# Editing a nanobody against sporulation protein YqfC

The target is sporulation protein YqfC from Eubacteriales.

Target sequence: MARRGKMKEKFVNALELPRELVLNVPKITVTGKDKILIESYKSLVSYETECVKLSTSVGTLSLFGKDLTIKEITSEDIIVQGKVGKLEFNA

Starting nanobody, numbered sequentially along the chain: QVQLVESGGGLVQAGASLRLSCAASGSISVRDSDFLGWYRQAPGKQRELVAAIFNRNSYTNYADSVKGRFTISRDRAKNMVYLQMNSLKPEDTAVYYCNFILDRDGRPRESWGQGTQVTVSS

Computed backbone of the complex, before any changes:
């Protein structure tokens, strides 16, 4: 039993826990075309009313649209509202 | 409508400190601001967000390159936003811009200042 962390990681995968809990990847929830919840982001990279950019564990997430506003932001979650047109991931 | 004026830039040596100020004027109070931030743009590079305060809960966000060295703050009574820049490096050389985004019932108003130059010599 060389390492406890590797054993716990295998147990978590065997229990079929949601991947975003295990790999700390962002979870994006879109409600209609006007509300986006992003969970597990790293930082706000840019905020303009036509483009919001976030750093995440899987690259930069860009939200394009019109009248975009950040309605809530914490160290873990961000809520963006507005007329959302496109989501784009870049490395 | 909202007019932003930056000040406090200049030429300094590496390791020095500077404090940038952003004065907001016009008909809109800074107390109604949802987002107050500082961007910078170095020659030949794209503009990047340096530091920001989300007004409602005072959440602060910093670029990785300035964490631990820069501190954003505000004075609500004077409608001022500050960027304290410590341990300055040549890589911090840029024009620094103040930026407000005011949310008005889903119709945001975005304002930018004209910028203040910060030059850090080695």
């Amino acid at each position: 039993m060389a390492r406890r962390g590797k054993m716990k990681e295998k147990f978590v995968n065997a229990l079929e826990l949601p991947r975003e809990l295990v790999l700390n990847v962002p979870k994006i929830t879109v409600t209609g075309k006007d509300k986006i919840l992003i969970e597990s982001y790293k930082s706000l990279v840019s905020y303009e009313t036509e483009c919001v950019k976030l750093s995440t564990s899987v690259g930069t997430l860009s939200l394009f649209g019109k009248d975009l506003t950040i309605k809530e932001i914490t160290s873990e979650d961000i809520i963006v509202q507005g007329k959302v047109g496109k989501l784009e991931f870049n490395a | 409508q909202v007019q932003l004026v930056e000040s406090g830039g200049g030429l300094v040596q590496a390791g020095a400190s500077l404090r940038l100020s952003c004065a907001a004027s016009g008909s809109i109070s800074v107390r109604d601001s949802d987002f107050l931030g500082w961007y910078r743009q170095a020659p030949g590079k794209q503009r990047e967000l340096v530091a920001a305060i989300f007004n409602r809960n005072s959440y602060t966000n910093y670029a990785d390159s300035v964490k631990g060295r820069f501190t954003i703050s505000r004075d609500r009574a004077k409608n001022m936003v500050y960027l304290q820049m410590n341990s300055l490096k040549p890589e911090d050389t840029a024009v620094y811009y103040c930026n407000f985004i005011l949310d008005r019932d889903g119709r945001p108003r975005e304002s930018w200042g004209q910028g203040t130059q910060v030059t850090v010599s080695s």

All structures and binding effects here are computed predictions, not measurements.

## Candidate 1: Y59I

Binder Y59, in CDR2, lies against target I73, T74 and S75. With Y59I introduced, predicted affinity falls sharply relative to the starting design, which remains the parent. The variant has no reliable pose. Isoleucine is hydrophobic, but probably too short to cover the surface that the tyrosine ring spans.

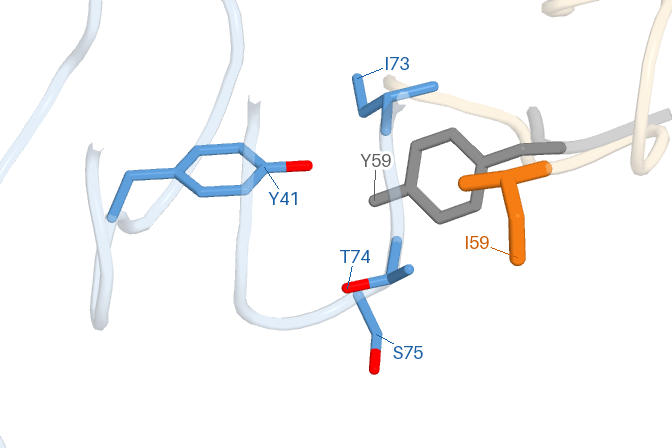
Y59I, with the old side chain in gray, the new one in orange, and target Y41, I73, T74 and S75 in blue. Dashes in these pictures mark polar contacts in a single prediction; some don't hold up in repeat predictions, and the text doesn't count them.

## Candidate 2: S58G

Binder S58, also in CDR2, makes no consistent target contact. S58G is predicted to leave the binder holding the target far less tightly than the parent does. No dependable pose emerges, and the contacts do not explain the loss. Glycine may loosen the loop between binder N57 and Y59, which both touch the target.

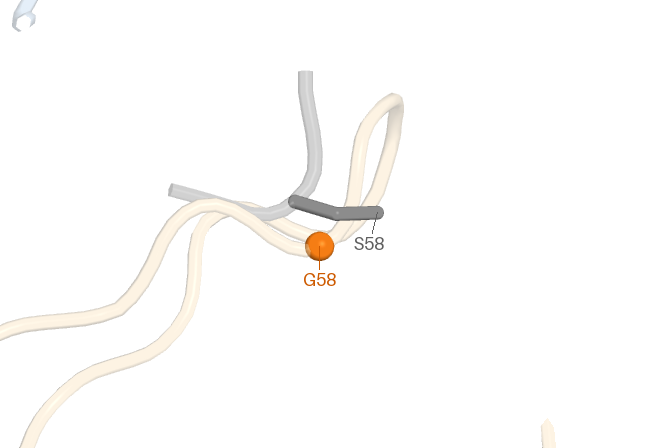
S58G overlaid on the parent's pose, with no target residue near enough to draw.

## Candidate 3: E110R

Binder E110, in CDR3, hydrogen-bonds to target T49 and rests against target E48, bringing like charges together. E110R gives a predicted affinity that is roughly conserved, and the parent is kept.

Arginine forms a salt bridge with target E48 and a hydrogen bond to the backbone of target Y47. However, the bonds to target T49 disappear, as does its contact with binder I101. The gains and losses plausibly cancel.

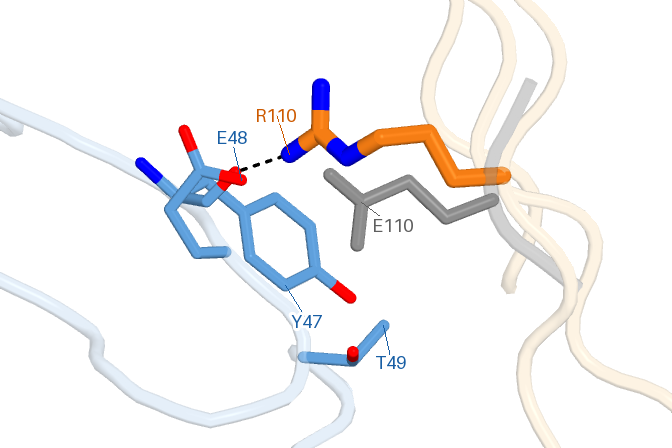
E110R beside target Y47, E48 and T49.

## Candidate 4: D103Q and P108H

In the binder's CDR3, D103 touches target T69 and forms a salt bridge with target K71, while P108 meets target T49, D67 and T69. Together, D103Q and P108H are expected to lower affinity greatly. The variant cannot be placed reliably. Losing aspartate's charge, proline's compact ring, or both could be responsible.

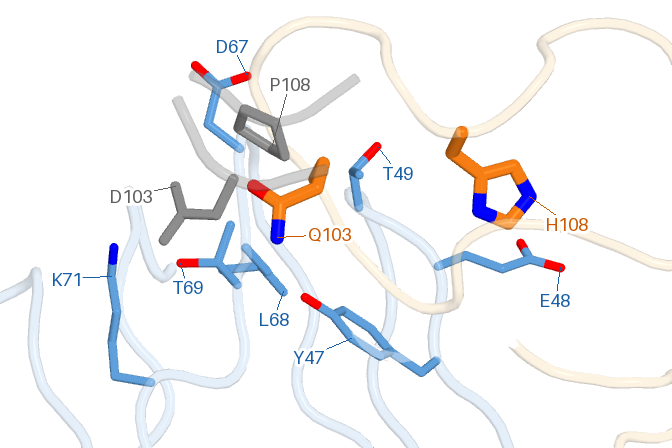
D103Q and P108H overlaid on the parent's pose, near target T49, D67, T69 and K71.

## Candidate 5: I101A and E110R

I101A shortens a binder CDR3 residue that touches target Y47 and T49, while E110R again replaces the glutamate beside target E48 and T49. This binder is predicted to bind far more weakly than the parent, and its pose is uncertain. Since E110R alone is about neutral, the lost hydrophobic bulk of I101 is the likelier cause.

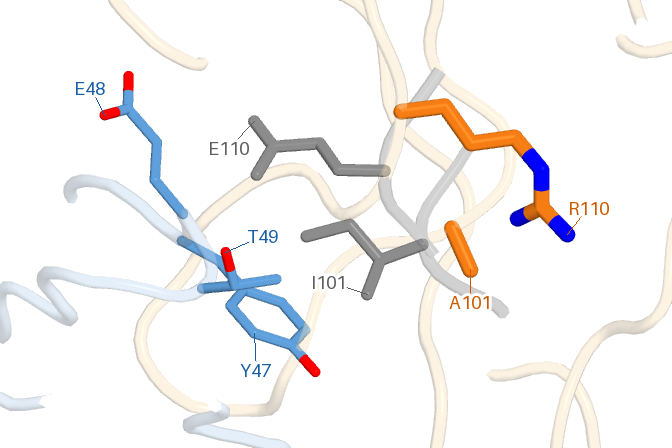
I101A and E110R overlaid on the parent's pose, near target Y47, E48 and T49.

## Candidate 6: N57V and I101F

Binder N57, in CDR2, hydrogen-bonds to the backbone of target I73, and binder I101 lies against target Y47 and T49. With N57V and I101F introduced, computed affinity drops steeply, and no convincing pose remains. Valine lacks a polar side chain and phenylalanine may crowd its neighbors, but the effects cannot be separated.

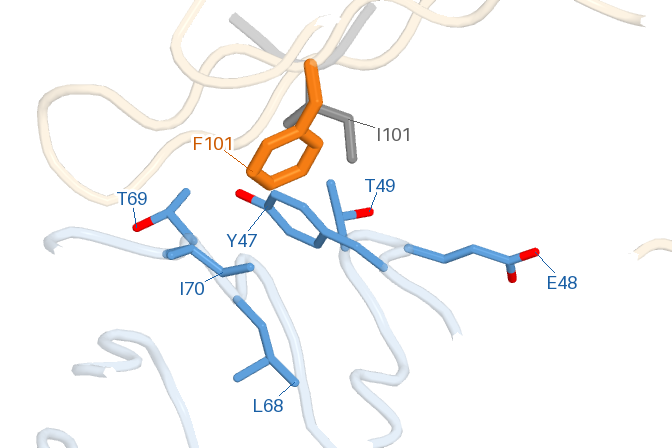
I101F overlaid on the parent's pose, near target Y47, T49 and I70.

## Candidate 7: D103S

This edit isolates binder D103, the partner of target T69 and K71. D103S gives a predicted affinity that is severely compromised, with no trustworthy pose. Serine is shorter and neutral, so losing the salt bridge to the lysine is a likely reason.

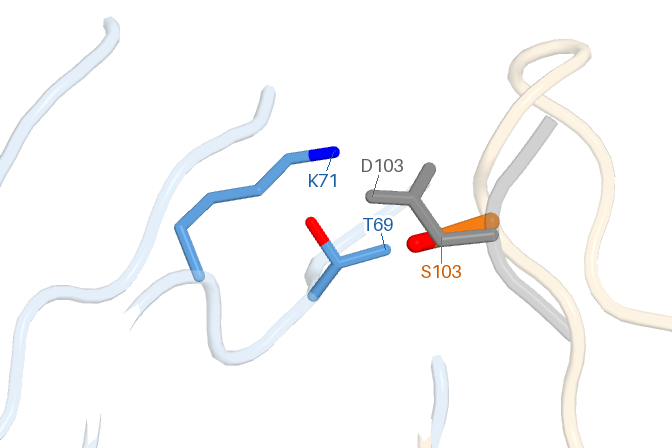
D103S beside target T69 and K71.

## Candidate 8: F35L and Y59T

Binder F35, in CDR1, touches target Y47, and binder Y59 covers target I73 through S75. The combination of F35L and Y59T is expected to lower affinity.

Leucine still meets target Y47. Threonine touches target I73 and T74 and bonds to the I73 backbone, but no longer reaches S75. Elsewhere, binder N61 gains contacts with target Y41 and S43, while binder I101 loses target T49. Reduced coverage may outweigh the gains, though neither edit is tested alone.

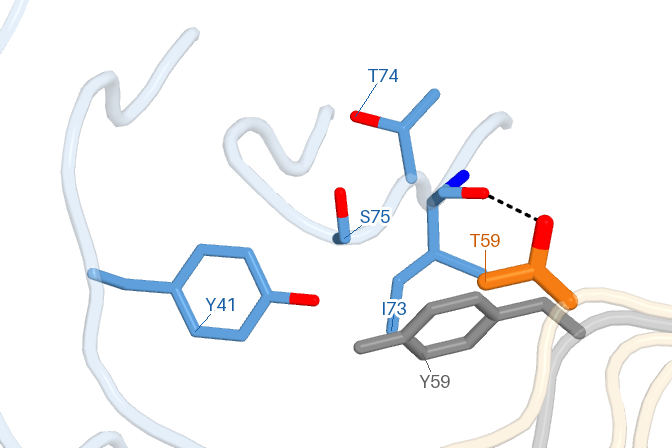
Y59T beside target Y41, I73, T74 and S75.

## Candidate 9: F54L and R56Y

In the binder's CDR2, F54 rests on target I70 and I73, and R56 hydrogen-bonds to the backbone of target K71. The binder carrying F54L and R56Y is modelled as binding much more weakly than the parent, without a well-defined pose. Leucine may underfill the hydrophobic patch, or the arginine's charge may be missed near target E72.

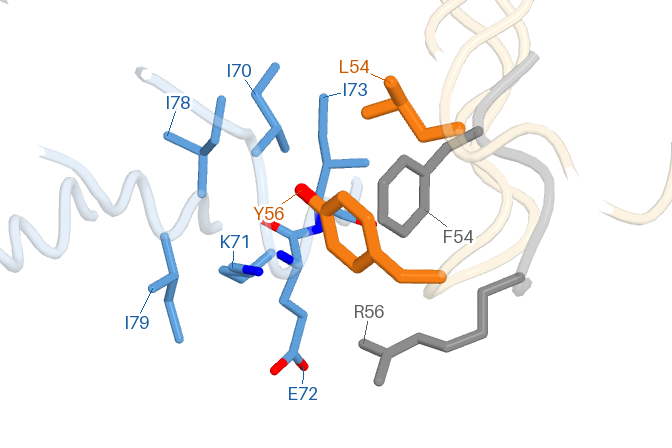
F54L and R56Y overlaid on the parent's pose, near target I70, K71, E72 and I73.

## Candidate 10: P108S

Binder P108 sits against target T49, D67 and T69. With P108S introduced alone, predicted affinity falls a long way, and the binder's placement becomes uncertain. Proline supplies a small nonpolar surface and restricts the backbone, so serine may cost CDR3 both contact and shape.

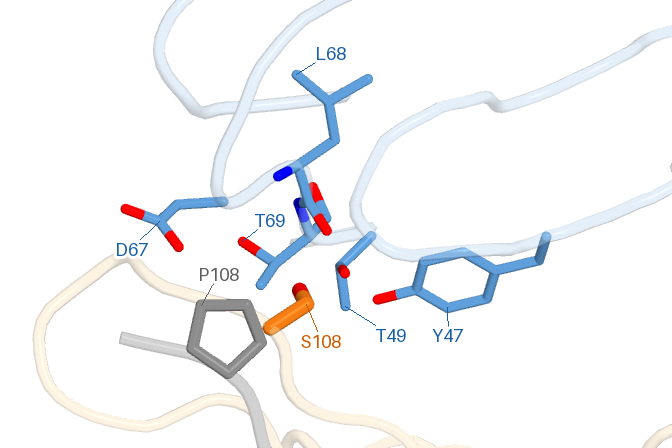
P108S overlaid on the parent's pose, near target T49, D67 and T69.

## Candidate 11: F54M and D103Y

Binder F54 contacts target I70 and I73, while binder D103 pairs with target K71. F54M and D103Y are predicted to leave the binder attached far less tightly. No reliable pose is found. The lost charge is a reasonable suspect given D103S, although exchanging a rigid ring for flexible methionine may also contribute.

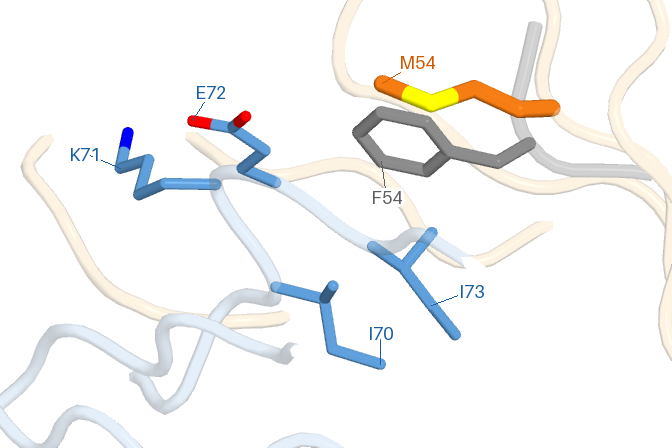
F54M overlaid on the parent's pose, near target I70, K71, E72 and I73.

## Candidate 12: F35M

The ring of binder F35 lies against target Y47. F35M gives a predicted affinity that is improved, and this candidate becomes the parent.

Methionine keeps the contact with target Y47 and also reaches target I70. Binder F54 gains contact with target K71, and the close approach of like charges between binder E110 and target E48 disappears. A flexible, unbranched side chain may fit this hydrophobic surface better than a ring.

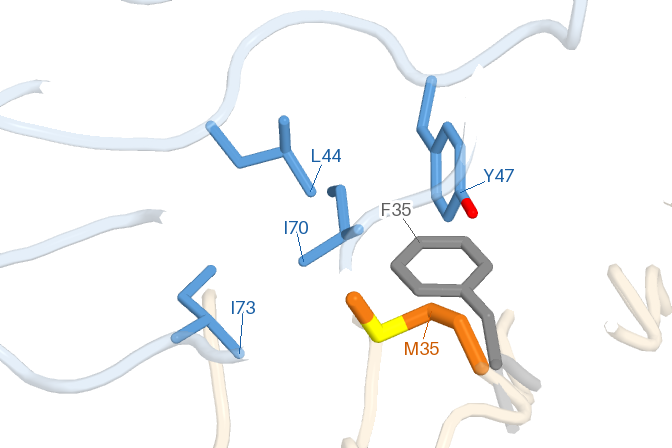
F35M among target L44, Y47, I70 and I73.

## Candidate 13: S33D and R107K

Binder S33, in CDR1, only grazes target I70 and K71, and binder R107, in CDR3, has no lasting target contact. S33D and R107K are expected to reduce affinity greatly from that of the new parent. The pose is unresolved, and the old contacts offer little explanation. Burying a new charge or altering a loop's shape are possibilities.

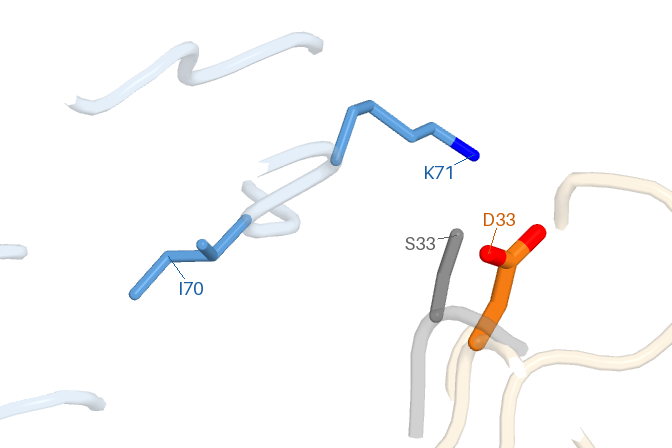
S33D overlaid on the parent's pose, near target I70 and K71.

## Candidate 14: D103Y

D103Y now comes alone, on the F35M parent, replacing the aspartate that meets target T69 and K71. This binder is predicted to bind far more weakly than the parent and cannot be positioned with confidence. As with serine, the missing negative charge is a likely cause.

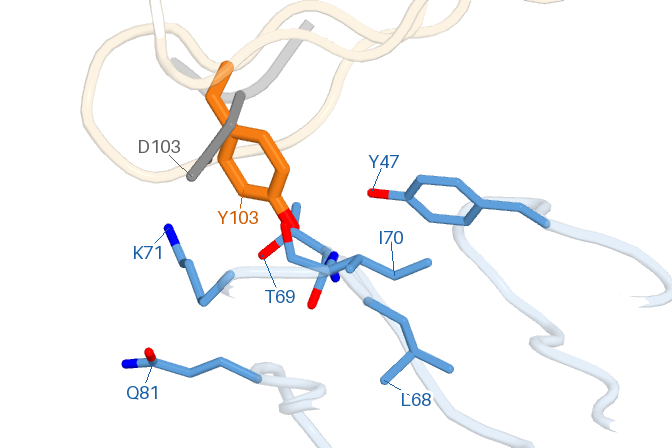
D103Y overlaid on the parent's pose, near target T69, I70 and K71.

## Candidate 15: E110L

Binder E110 still touches target E48 and T49, hydrogen-bonding to the latter's backbone and side chain. With E110L introduced, computed affinity declines steeply, leaving no dependable pose. A leucine side chain can neither keep these bonds nor make substitutes as arginine does, which may matter when nothing else compensates.

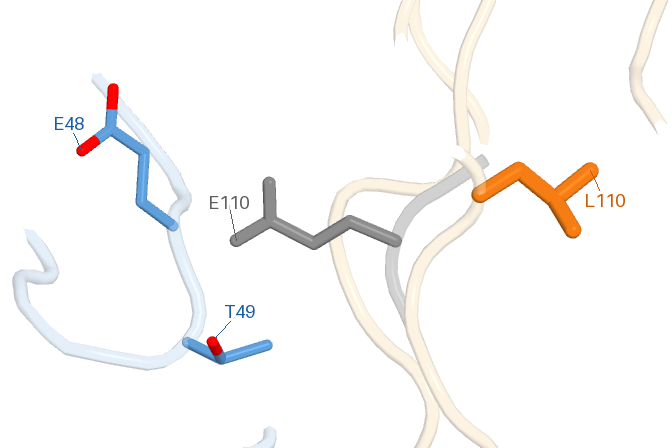
E110L overlaid on the parent's pose, near target E48 and T49.

## Candidate 16: D34N and E110P

Binder D34, in CDR1, has no regular target partner, whereas binder E110 contacts target E48 and T49. D34N and E110P are predicted to leave the binder holding the target more tightly. Both join F35M in the new parent.

Binder N34 hydrogen-bonds to target Y47 and the backbone of target I70, while P110 only brushes target T49. Binder F54 shifts its contacts from target K71 and E72 to L44 and Y47, and binder M35 loses target I70. The asparagine's bonds may offset those lost at position 110, and proline may stiffen CDR3 as leucine cannot. Neither edit can be credited alone.

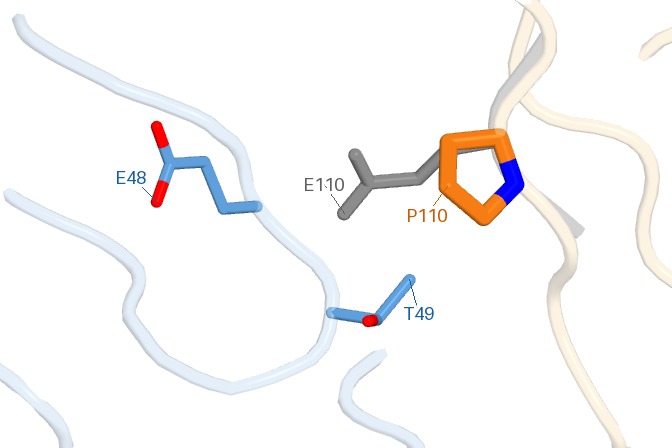
E110P beside target E48 and T49.

## Candidate 17: D103Y

In the updated parent, binder D103 still touches target T69 and pairs with target K71. Here D103Y gives a predicted affinity that is reduced, and the parent stays. Tyrosine keeps the T69 contact but loses the salt bridge, which supports the inference that charge matters at this position.

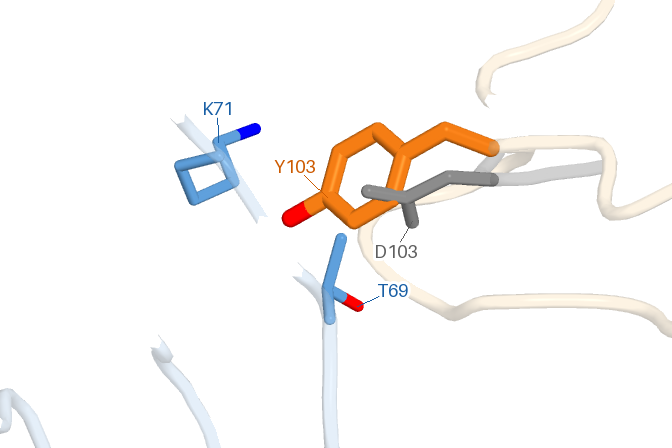
D103Y beside target T69 and K71.

## Candidate 18: P108L

Binder P108 now rests against target T49 and D67. P108L is expected to lower affinity sharply, and no credible pose results. Since polar serine and nonpolar leucine both fare badly, proline's shape and backbone constraint probably matter more than hydrophobicity.

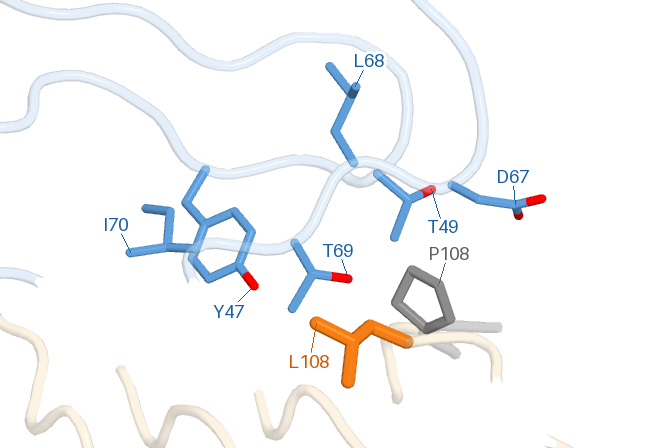
P108L overlaid on the parent's pose, near target T49, D67 and T69.

## Candidate 19: I101P

I101P replaces the binder isoleucine that leans on target Y47. This binder is predicted to bind much more weakly than the parent.

Proline scarcely reaches target Y47, binder N34 loses its hydrogen bonds, and binder L49 loses target S46. New bonds appear from binder D64 to target S43 and S55, and from binder K67 to the backbone of target K42. This suggests that the binder shifts once the support from isoleucine is gone.

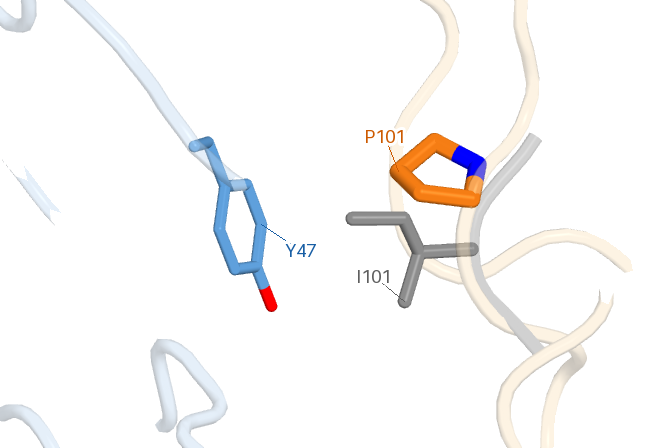
I101P beside target Y47.

## The final design: D34N, F35M and E110P

Candidate 16 is the best overall. Its predicted binding is far better than that of the starting design, though confidence in the modelled interface is moderate.

Final sequence: QVQLVESGGGLVQAGASLRLSCAASGSISVRDSNMLGWYRQAPGKQRELVAAIFNRNSYTNYADSVKGRFTISRDRAKNMVYLQMNSLKPEDTAVYYCNFILDRDGRPRPSWGQGTQVTVSS

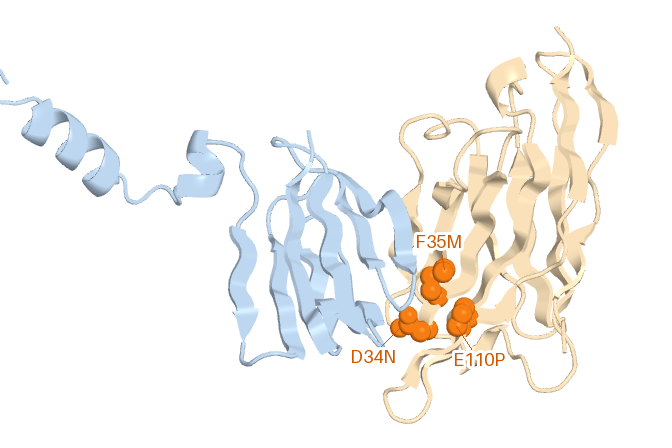
The final complex, with the target in pale blue, the binder in pale orange, and the side chains changed by D34N, F35M and E110P as orange spheres.

## What this target wants from a binder

The predictions favor well-fitted hydrophobic side chains around target Y47, I70 and I73: methionine at binder position 35, isoleucine at 101 and tyrosine at 59. Binder F54 also covers this surface, although it is only edited in pairs.

They also favor a negative charge at binder position 103, facing target K71, and proline at 108. Binder N34, Y39, R56, N57 and N61 hydrogen-bond to the target's backbone in the final model, where R56 also forms a salt bridge with target E72. Binder position 110 depends on context: arginine is tolerated, leucine is not, and proline is favored together with N34.

The predictions argue against neutralizing binder D103, replacing P108, or shrinking Y59 or I101. Loop residues with little target contact also call for care, as the large predicted loss with S58G shows.